How can a small protein grip a surface that mixes greasy side chains with charged ones? This site on a vitamin B12-binding protein from Comamonadaceae poses that problem: its helices present nonpolar groups alongside glutamate and arginine, and its loops are rich in glycine and proline. A binder must cover the nonpolar surface without stranding polar groups away from water.

Target sequence: MPPEQGAERAWREIEAGVEAARQSMPAHAKGARVYFEVSRGPYAAGEQSFMGEILTRLGARNVVPAALGPFPRLNPEFVVRANPDVIMIGNRSMQDAVTYPGWNTLKAVRENRVCAFDVVESDVLVRPGPRMAESARIMARCLADKAP

Starting design, a 67-residue minibinder: MTEEELKKLSALEKFKVFLEKYPPGTLDPDEYDEIAMAAMILGKPGVSEEENKKFRERLRAYGLLDN

Structure prediction before any mutation:
Amino acid sequence: MPPEQGAERAWREIEAGVEAARQSMPAHAKGARVYFEVSRGPYAAGEQSFMGEILTRLGARNVVPAALGPFPRLNPEFVVRANPDVIMIGNRSMQDAVTYPGWNTLKAVRENRVCAFDVVESDVLVRPGPRMAESARIMARCLADKAP
Amino acid sequence: MTEEELKKLSALEKFKVFLEKYPPGTLDPDEYDEIAMAAMILGKPGVSEEENKKFRERLRAYGLLDN
Repeated sequence: MPPEQGAERAWREIEAGVEAARQSMPAHAKGARVYFEVSRGPYAAGEQSFMGEILTRLGARNVVPAALGPFPRLNPEFVVRANPDVIMIGNRSMQDAVTYPGWNTLKAVRENRVCAFDVVESDVLVRPGPRMAESARIMARCLADKAP
Repeated sequence: MTEEELKKLSALEKFKVFLEKYPPGTLDPDEYDEIAMAAMILGKPGVSEEENKKFRERLRAYGLLDN
């Protein structure tokens, strides 16, 4: 396939995959308030990050204010105050996912509305590029499974 | 394109522009990741001017920003 035609096909496949993930979203998950932690710090994926743009496309709401930029470092107490419906955490085993002080008071933690993404999934999620449709599917699956 | 034009694009639109310039298989994956990330972050809140300078240099070197 000539490179020019390969680029158009690749784009169409990615766009179709992101759209399919959006269309797969169950009604209960639309409007879910999400906190996405990309790494300890904690560093979050805000609305201006590409992960945040995908979450918005899926119908979720980001709890991190847009003004803080794409990957702000937050105080863990921020998450307690934000009280998200769903917590997404990258590069973390499930046993380590919710170890910050005060997080045991979060309804999402008590009700196990947490997705801990392993290294392989996290590598897909944090890289802008040809696997964006896969990223959308991973996040959509989390929302479908974990949103109230 | 200009920096202003690039910053108006969504992440998916930026990726479309990137694919048109560098179709799948035409860049080393690590190079792809670096310039794609630079395009996604350039000019956003919380990014230092020193970092933005490096991102602009990288994007210009790959023909994604005007000189």

All structures and binding effects described here are computed predictions, and none has been measured in an experiment. Each round makes one change to the running best, which begins as the starting design.

## Round 1: F15S

F15S has essentially no effect on predicted binding. In the binder's second helix, F15 rests against target I14, G129, P130 and M132, whereas serine only grazes G129 and M132. Binder M37 gains contact with target F50, which may offset the missing ring. The starting design remains the running best.

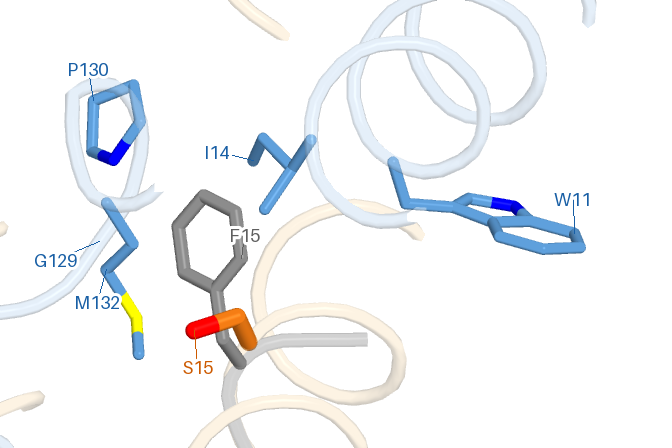
F15S beside target W11, I14, G129, P130 and M132, with the old side chain gray, the new one orange and target residues blue. The close-ups each come from a single predicted structure, whose polar contacts are dashed; some don't hold up in repeat predictions, and the text doesn't count them.

## Round 2: S10R

The prediction for S10R is strongly affinity-reducing. Binder S10, in a loop, lightly touches target E53. Arginine might seem a natural partner for that glutamate, but the variant has no reliable bound arrangement. Its bulk may be hard to accommodate, and serine stays.

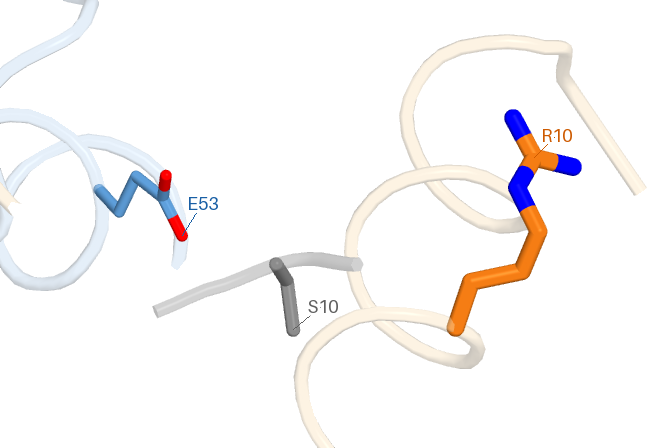
S10R near target E53, with the variant laid onto the earlier design's pose.

## Round 3: Y32H

For Y32H, the model reports improved binding to the target. Y32, in the binder's third helix, has no consistent target contact, and the smaller histidine just brushes target P128. So faint a contact does not explain the gain by itself. H32 joins the running best.

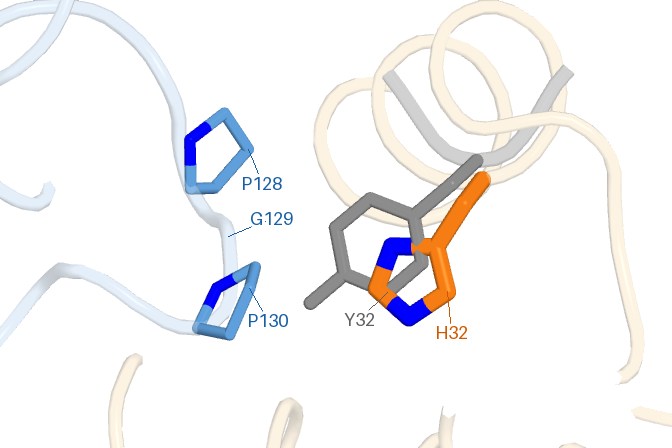
Y32H beside target P128, G129 and P130.

## Round 4: P23L

As a variant of the running best, P23L is predicted to be a weaker binder. The binder's loop proline lies against target P3 and A7. Leucine meets target G6 and A7 instead, and binder P24 loses its contact with A7. Proline's rigid ring may hold this loop in place, and it is retained.

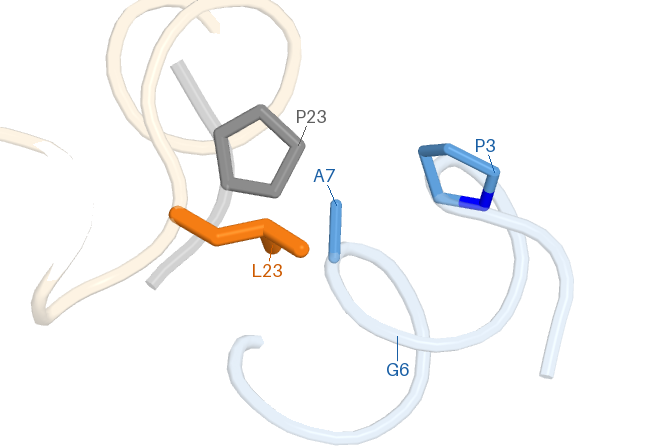
P23L beside target P3, G6 and A7.

## Round 5: L12S

Bearing L12S, the binder is expected to bind much less strongly. L12, in the binder's second helix, nestles against target W11 and M132; with serine, the complex cannot be modelled with confidence. A small polar group probably cannot cover these nonpolar partners. Leucine stays.

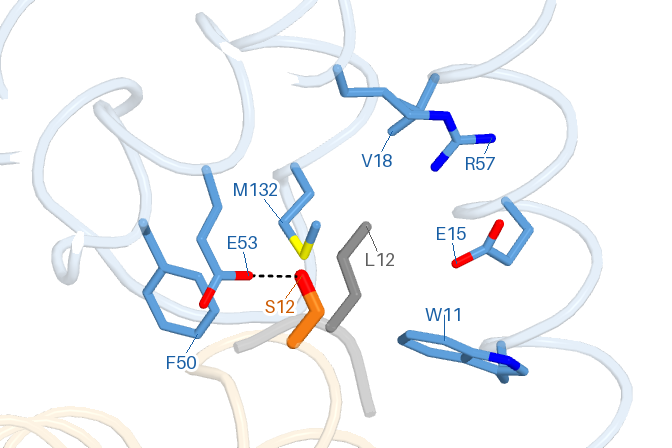
L12S with nearby target residues, including W11, E53 and M132.

## Round 6: F15W

F15W weakens predicted binding. Tryptophan touches the same target residues as phenylalanine (I14, G129, P130 and M132), so the contacts leave the loss unexplained. The larger double ring may fit less comfortably, and the change is dropped.

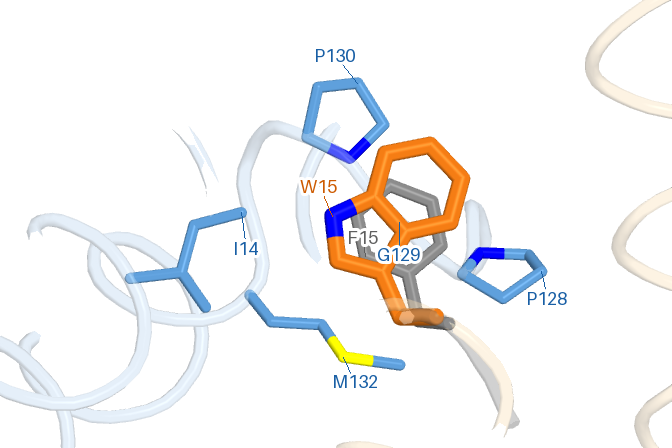
F15W among target I14, P128, G129, P130 and M132.

## Round 7: K16V

K16V is computed to be sharply affinity-reducing. K16, in the binder's second helix, lies against target W11, and valine leaves the binder's placement uncertain. Lysine's long hydrocarbon stem can cover an aromatic face, while valine may be too short and also favors helices less. Lysine is kept.

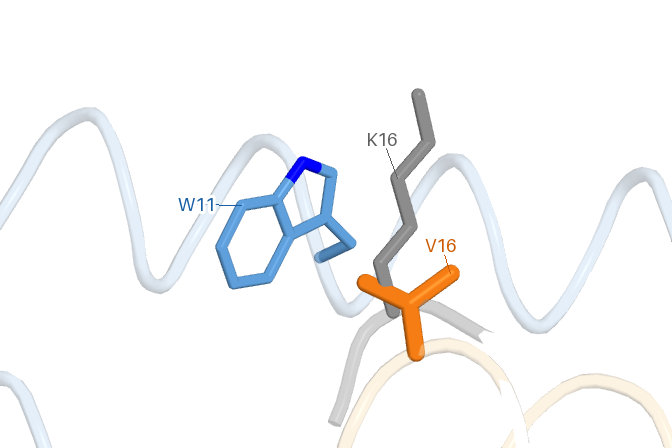
K16V beside target W11.

## Round 8: A11V

The model's output for A11V is impaired binding. A11, in the binder's second helix, touches target F50 and hydrogen-bonds through its backbone to target E53. Valine keeps both interactions and adds packing against E53, but binder I41 loses touch with target P70. The branched side chain may nudge the binder out of position, and alanine stays.

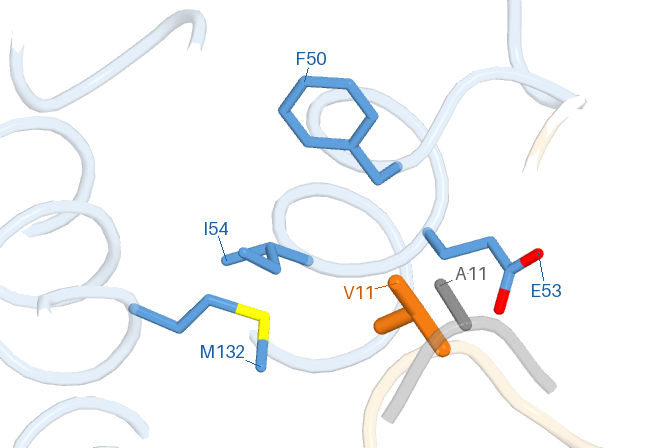
A11V beside target F50, E53, I54 and M132.

## Round 9: A11H

Compared with the running best, A11H is a weaker binder in the model. Histidine preserves alanine's contacts, leans on target E53 and hydrogen-bonds to the backbone of target Q48. Binder S10 and L12 also gain hydrogen bonds to E53.

However, binder K44 loses its own bond to Q48 and its salt bridge with E53, and binder P24 parts from target A7. The new bonds apparently do not repay what they displace, so the change is set aside.

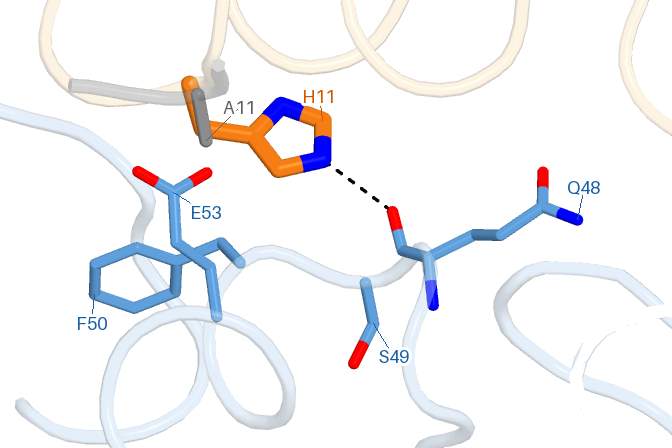
A11H beside target Q48, S49, F50 and E53.

## Round 10: L12K

With L12K, the binder is predicted to hold the target far less strongly. Leucine's contacts with target W11 and M132 give way to a complex with no dependable geometry. Together with the serine result, this suggests that the position needs a nonpolar side chain. Leucine remains.

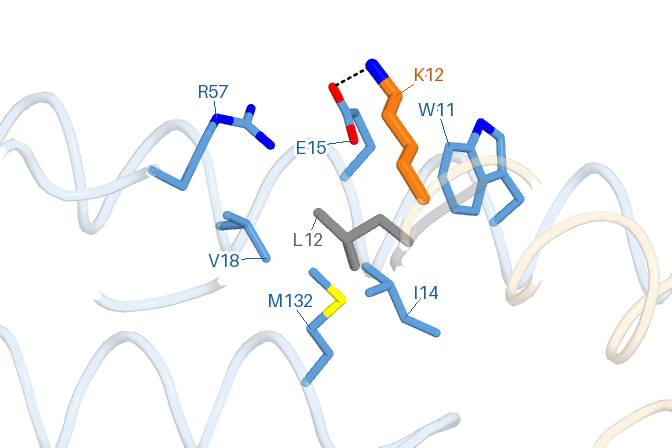
L12K with nearby target residues, including W11, R57 and M132.

## Round 11: A11R

A11R greatly weakens modelled binding. Alanine sits against target F50 and bonds to E53, but the arginine variant cannot be placed reliably. Valine, histidine and arginine differ chemically yet all exceed alanine in size, which points to limited room. Alanine is kept.

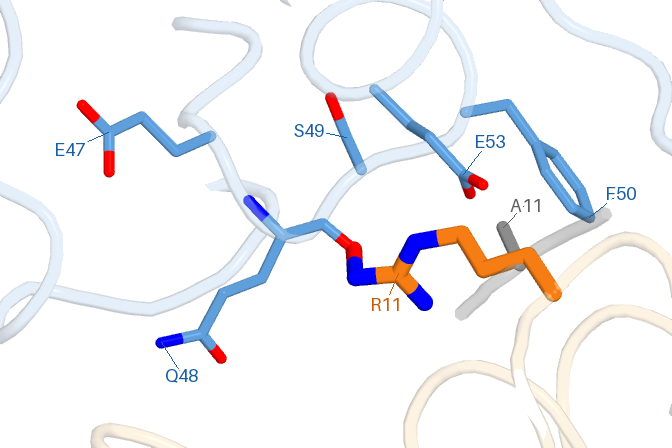
A11R beside target E47, Q48, S49, F50 and E53.

## Round 12: K44R

The prediction for K44R is roughly affinity-neutral. The binder's loop lysine contacts target Q48 and P70, bonds to the Q48 backbone and forms a salt bridge with target E53. Arginine keeps only P70. Binder S10 and L12 gain hydrogen bonds to E53, while binder L19 loses target A10. These shifts may cancel out, and the running best is unchanged.

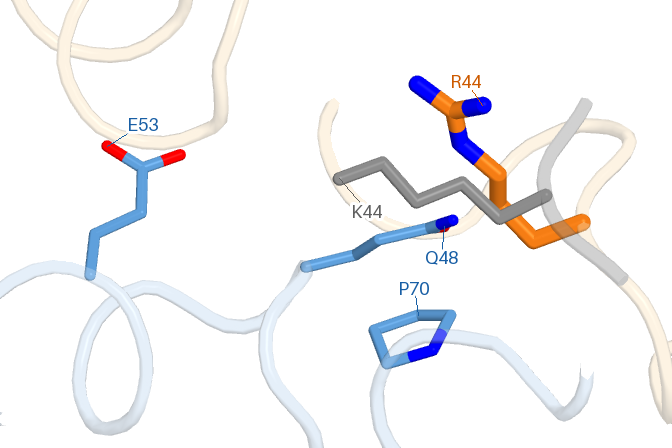
K44R beside target Q48, E53 and P70.

## Round 13: P24Q

For P24Q, the model returns impaired binding. This binder loop proline contacts target G6, A7 and A10, whereas glutamine meets target P130. Binder P23 loses target P3 and A7, binder L19 loses target A10, and binder E20 comes near the like charge of target E8. Proline again seems to organize its neighborhood, and it stays.

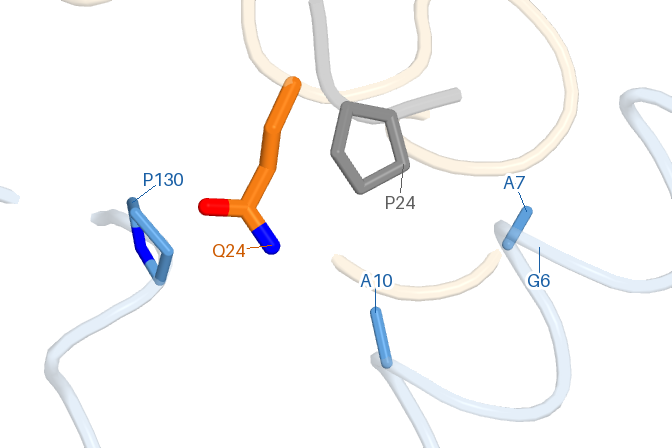
P24Q beside target G6, A7, A10 and P130.

## Round 14: F15Y

As a variant of the running best, F15Y is a stronger predicted binder. Tyrosine keeps the ring's contacts with target I14, G129, P130 and M132. Binder D33 gains target P128 and binder M37 gains target F71, although binder P24 loses target A7 and binder K44 loses its bond to the target Q48 backbone.

No hydrogen bond to the target appears for the new hydroxyl, so the benefit may come from a subtle reseating. With serine tolerated and tryptophan unfavorable, size alone cannot explain this position. Y15 is carried forward with H32.

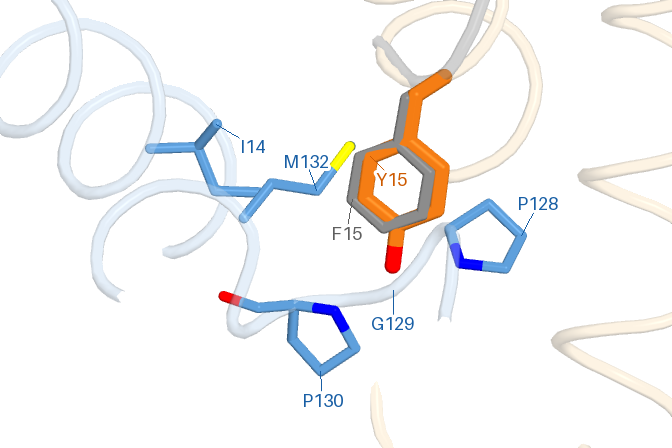
F15Y among target I14, P128, G129, P130 and M132.

## Round 15: V47F

Bearing V47F, the binder is expected to bind more strongly. The binder's loop valine makes no lasting target contact, but phenylalanine reaches target P70, which binder I41 stops touching. Aromatic faces stack well against proline rings, a plausible source of the gain. F47 enters the running best.

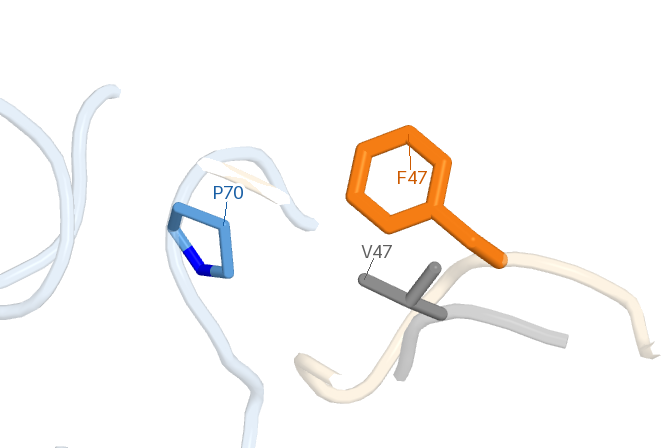
V47F beside target P70.

## Round 16: E20K

E20K has no appreciable effect on computed binding. At this position in the binder's second helix, glutamate and lysine both merely skim target A7. Reversing the charge probably matters little so near the edge of the interface. Glutamate stays.

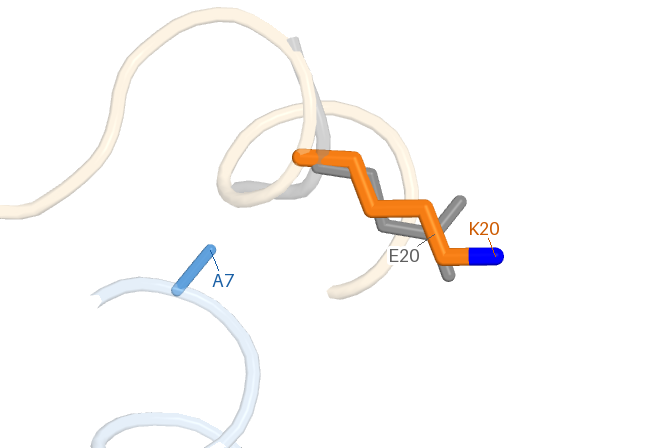
E20K beside target A7.

## Round 17: L19F

L19F is modelled as severely affinity-reducing. L19, in the binder's second helix, contacts target A10 and W11, and phenylalanine adds target I14 and P130. Binder P24 regains target A7, and binder K44 its bond to the target Q48 backbone.

Yet binder S10 and L12 lose their hydrogen bonds to target E53, and L12 no longer rests against it. The larger ring may lever the start of the helix away, so touching more residues need not mean fitting better. Leucine is retained.

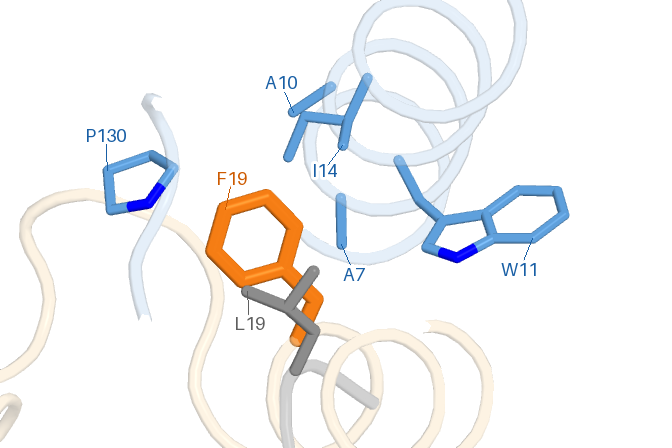
L19F among target A7, A10, W11, I14 and P130.

## Round 18: S10T

The model's output for S10T is essentially unaltered binding. Binder S10 now hydrogen-bonds to target E53, whereas threonine makes only glancing contact. That bond appears dispensable, and the earlier arginine result suggests that staying small matters more. Serine is kept.

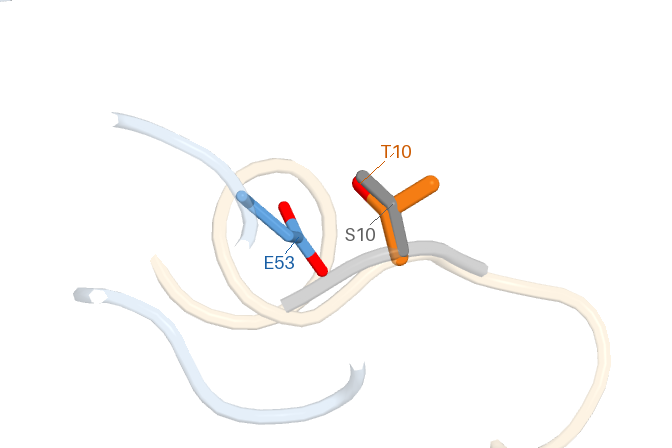
S10T beside target E53.

The best design overall carries Y32H, F15Y and V47F. It is predicted to bind far better than the starting design, and its interface is modelled with confidence.

Final sequence: MTEEELKKLSALEKYKVFLEKYPPGTLDPDEHDEIAMAAMILGKPGFSEEENKKFRERLRAYGLLDN

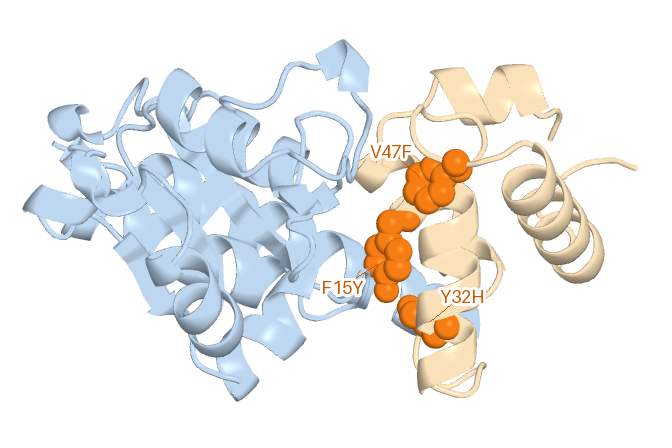
The whole final complex, with the target pale blue, the binder pale orange and the side chains changed by Y32H, F15Y and V47F as orange spheres.

For this target, the predictions favor a closely fitted second helix. They prefer a small residue at binder position 10, alanine at 11 against target F50, and leucine at 12 against target M132, with backbone hydrogen bonds to target E53. Tyrosine is the best residue tried at binder position 15, beside target I14 and G129, while binder K16 and L19 supply hydrocarbon surface for target W11.

Around that helix, they favor prolines at binder positions 23 and 24, histidine at 32, and an aromatic ring at 47 to reach target P70. Binder position 44 accepts lysine or arginine, and position 20 either charge. The third helix covers target F50, F71 and P128 with nonpolar side chains and pairs binder D33 with target R127, though no round changes the residues involved. The predictions argue against extra bulk at binder positions 10, 11 and 19, polar groups at 12, tryptophan at 15, valine at 16 and the replacement of either P23 or P24.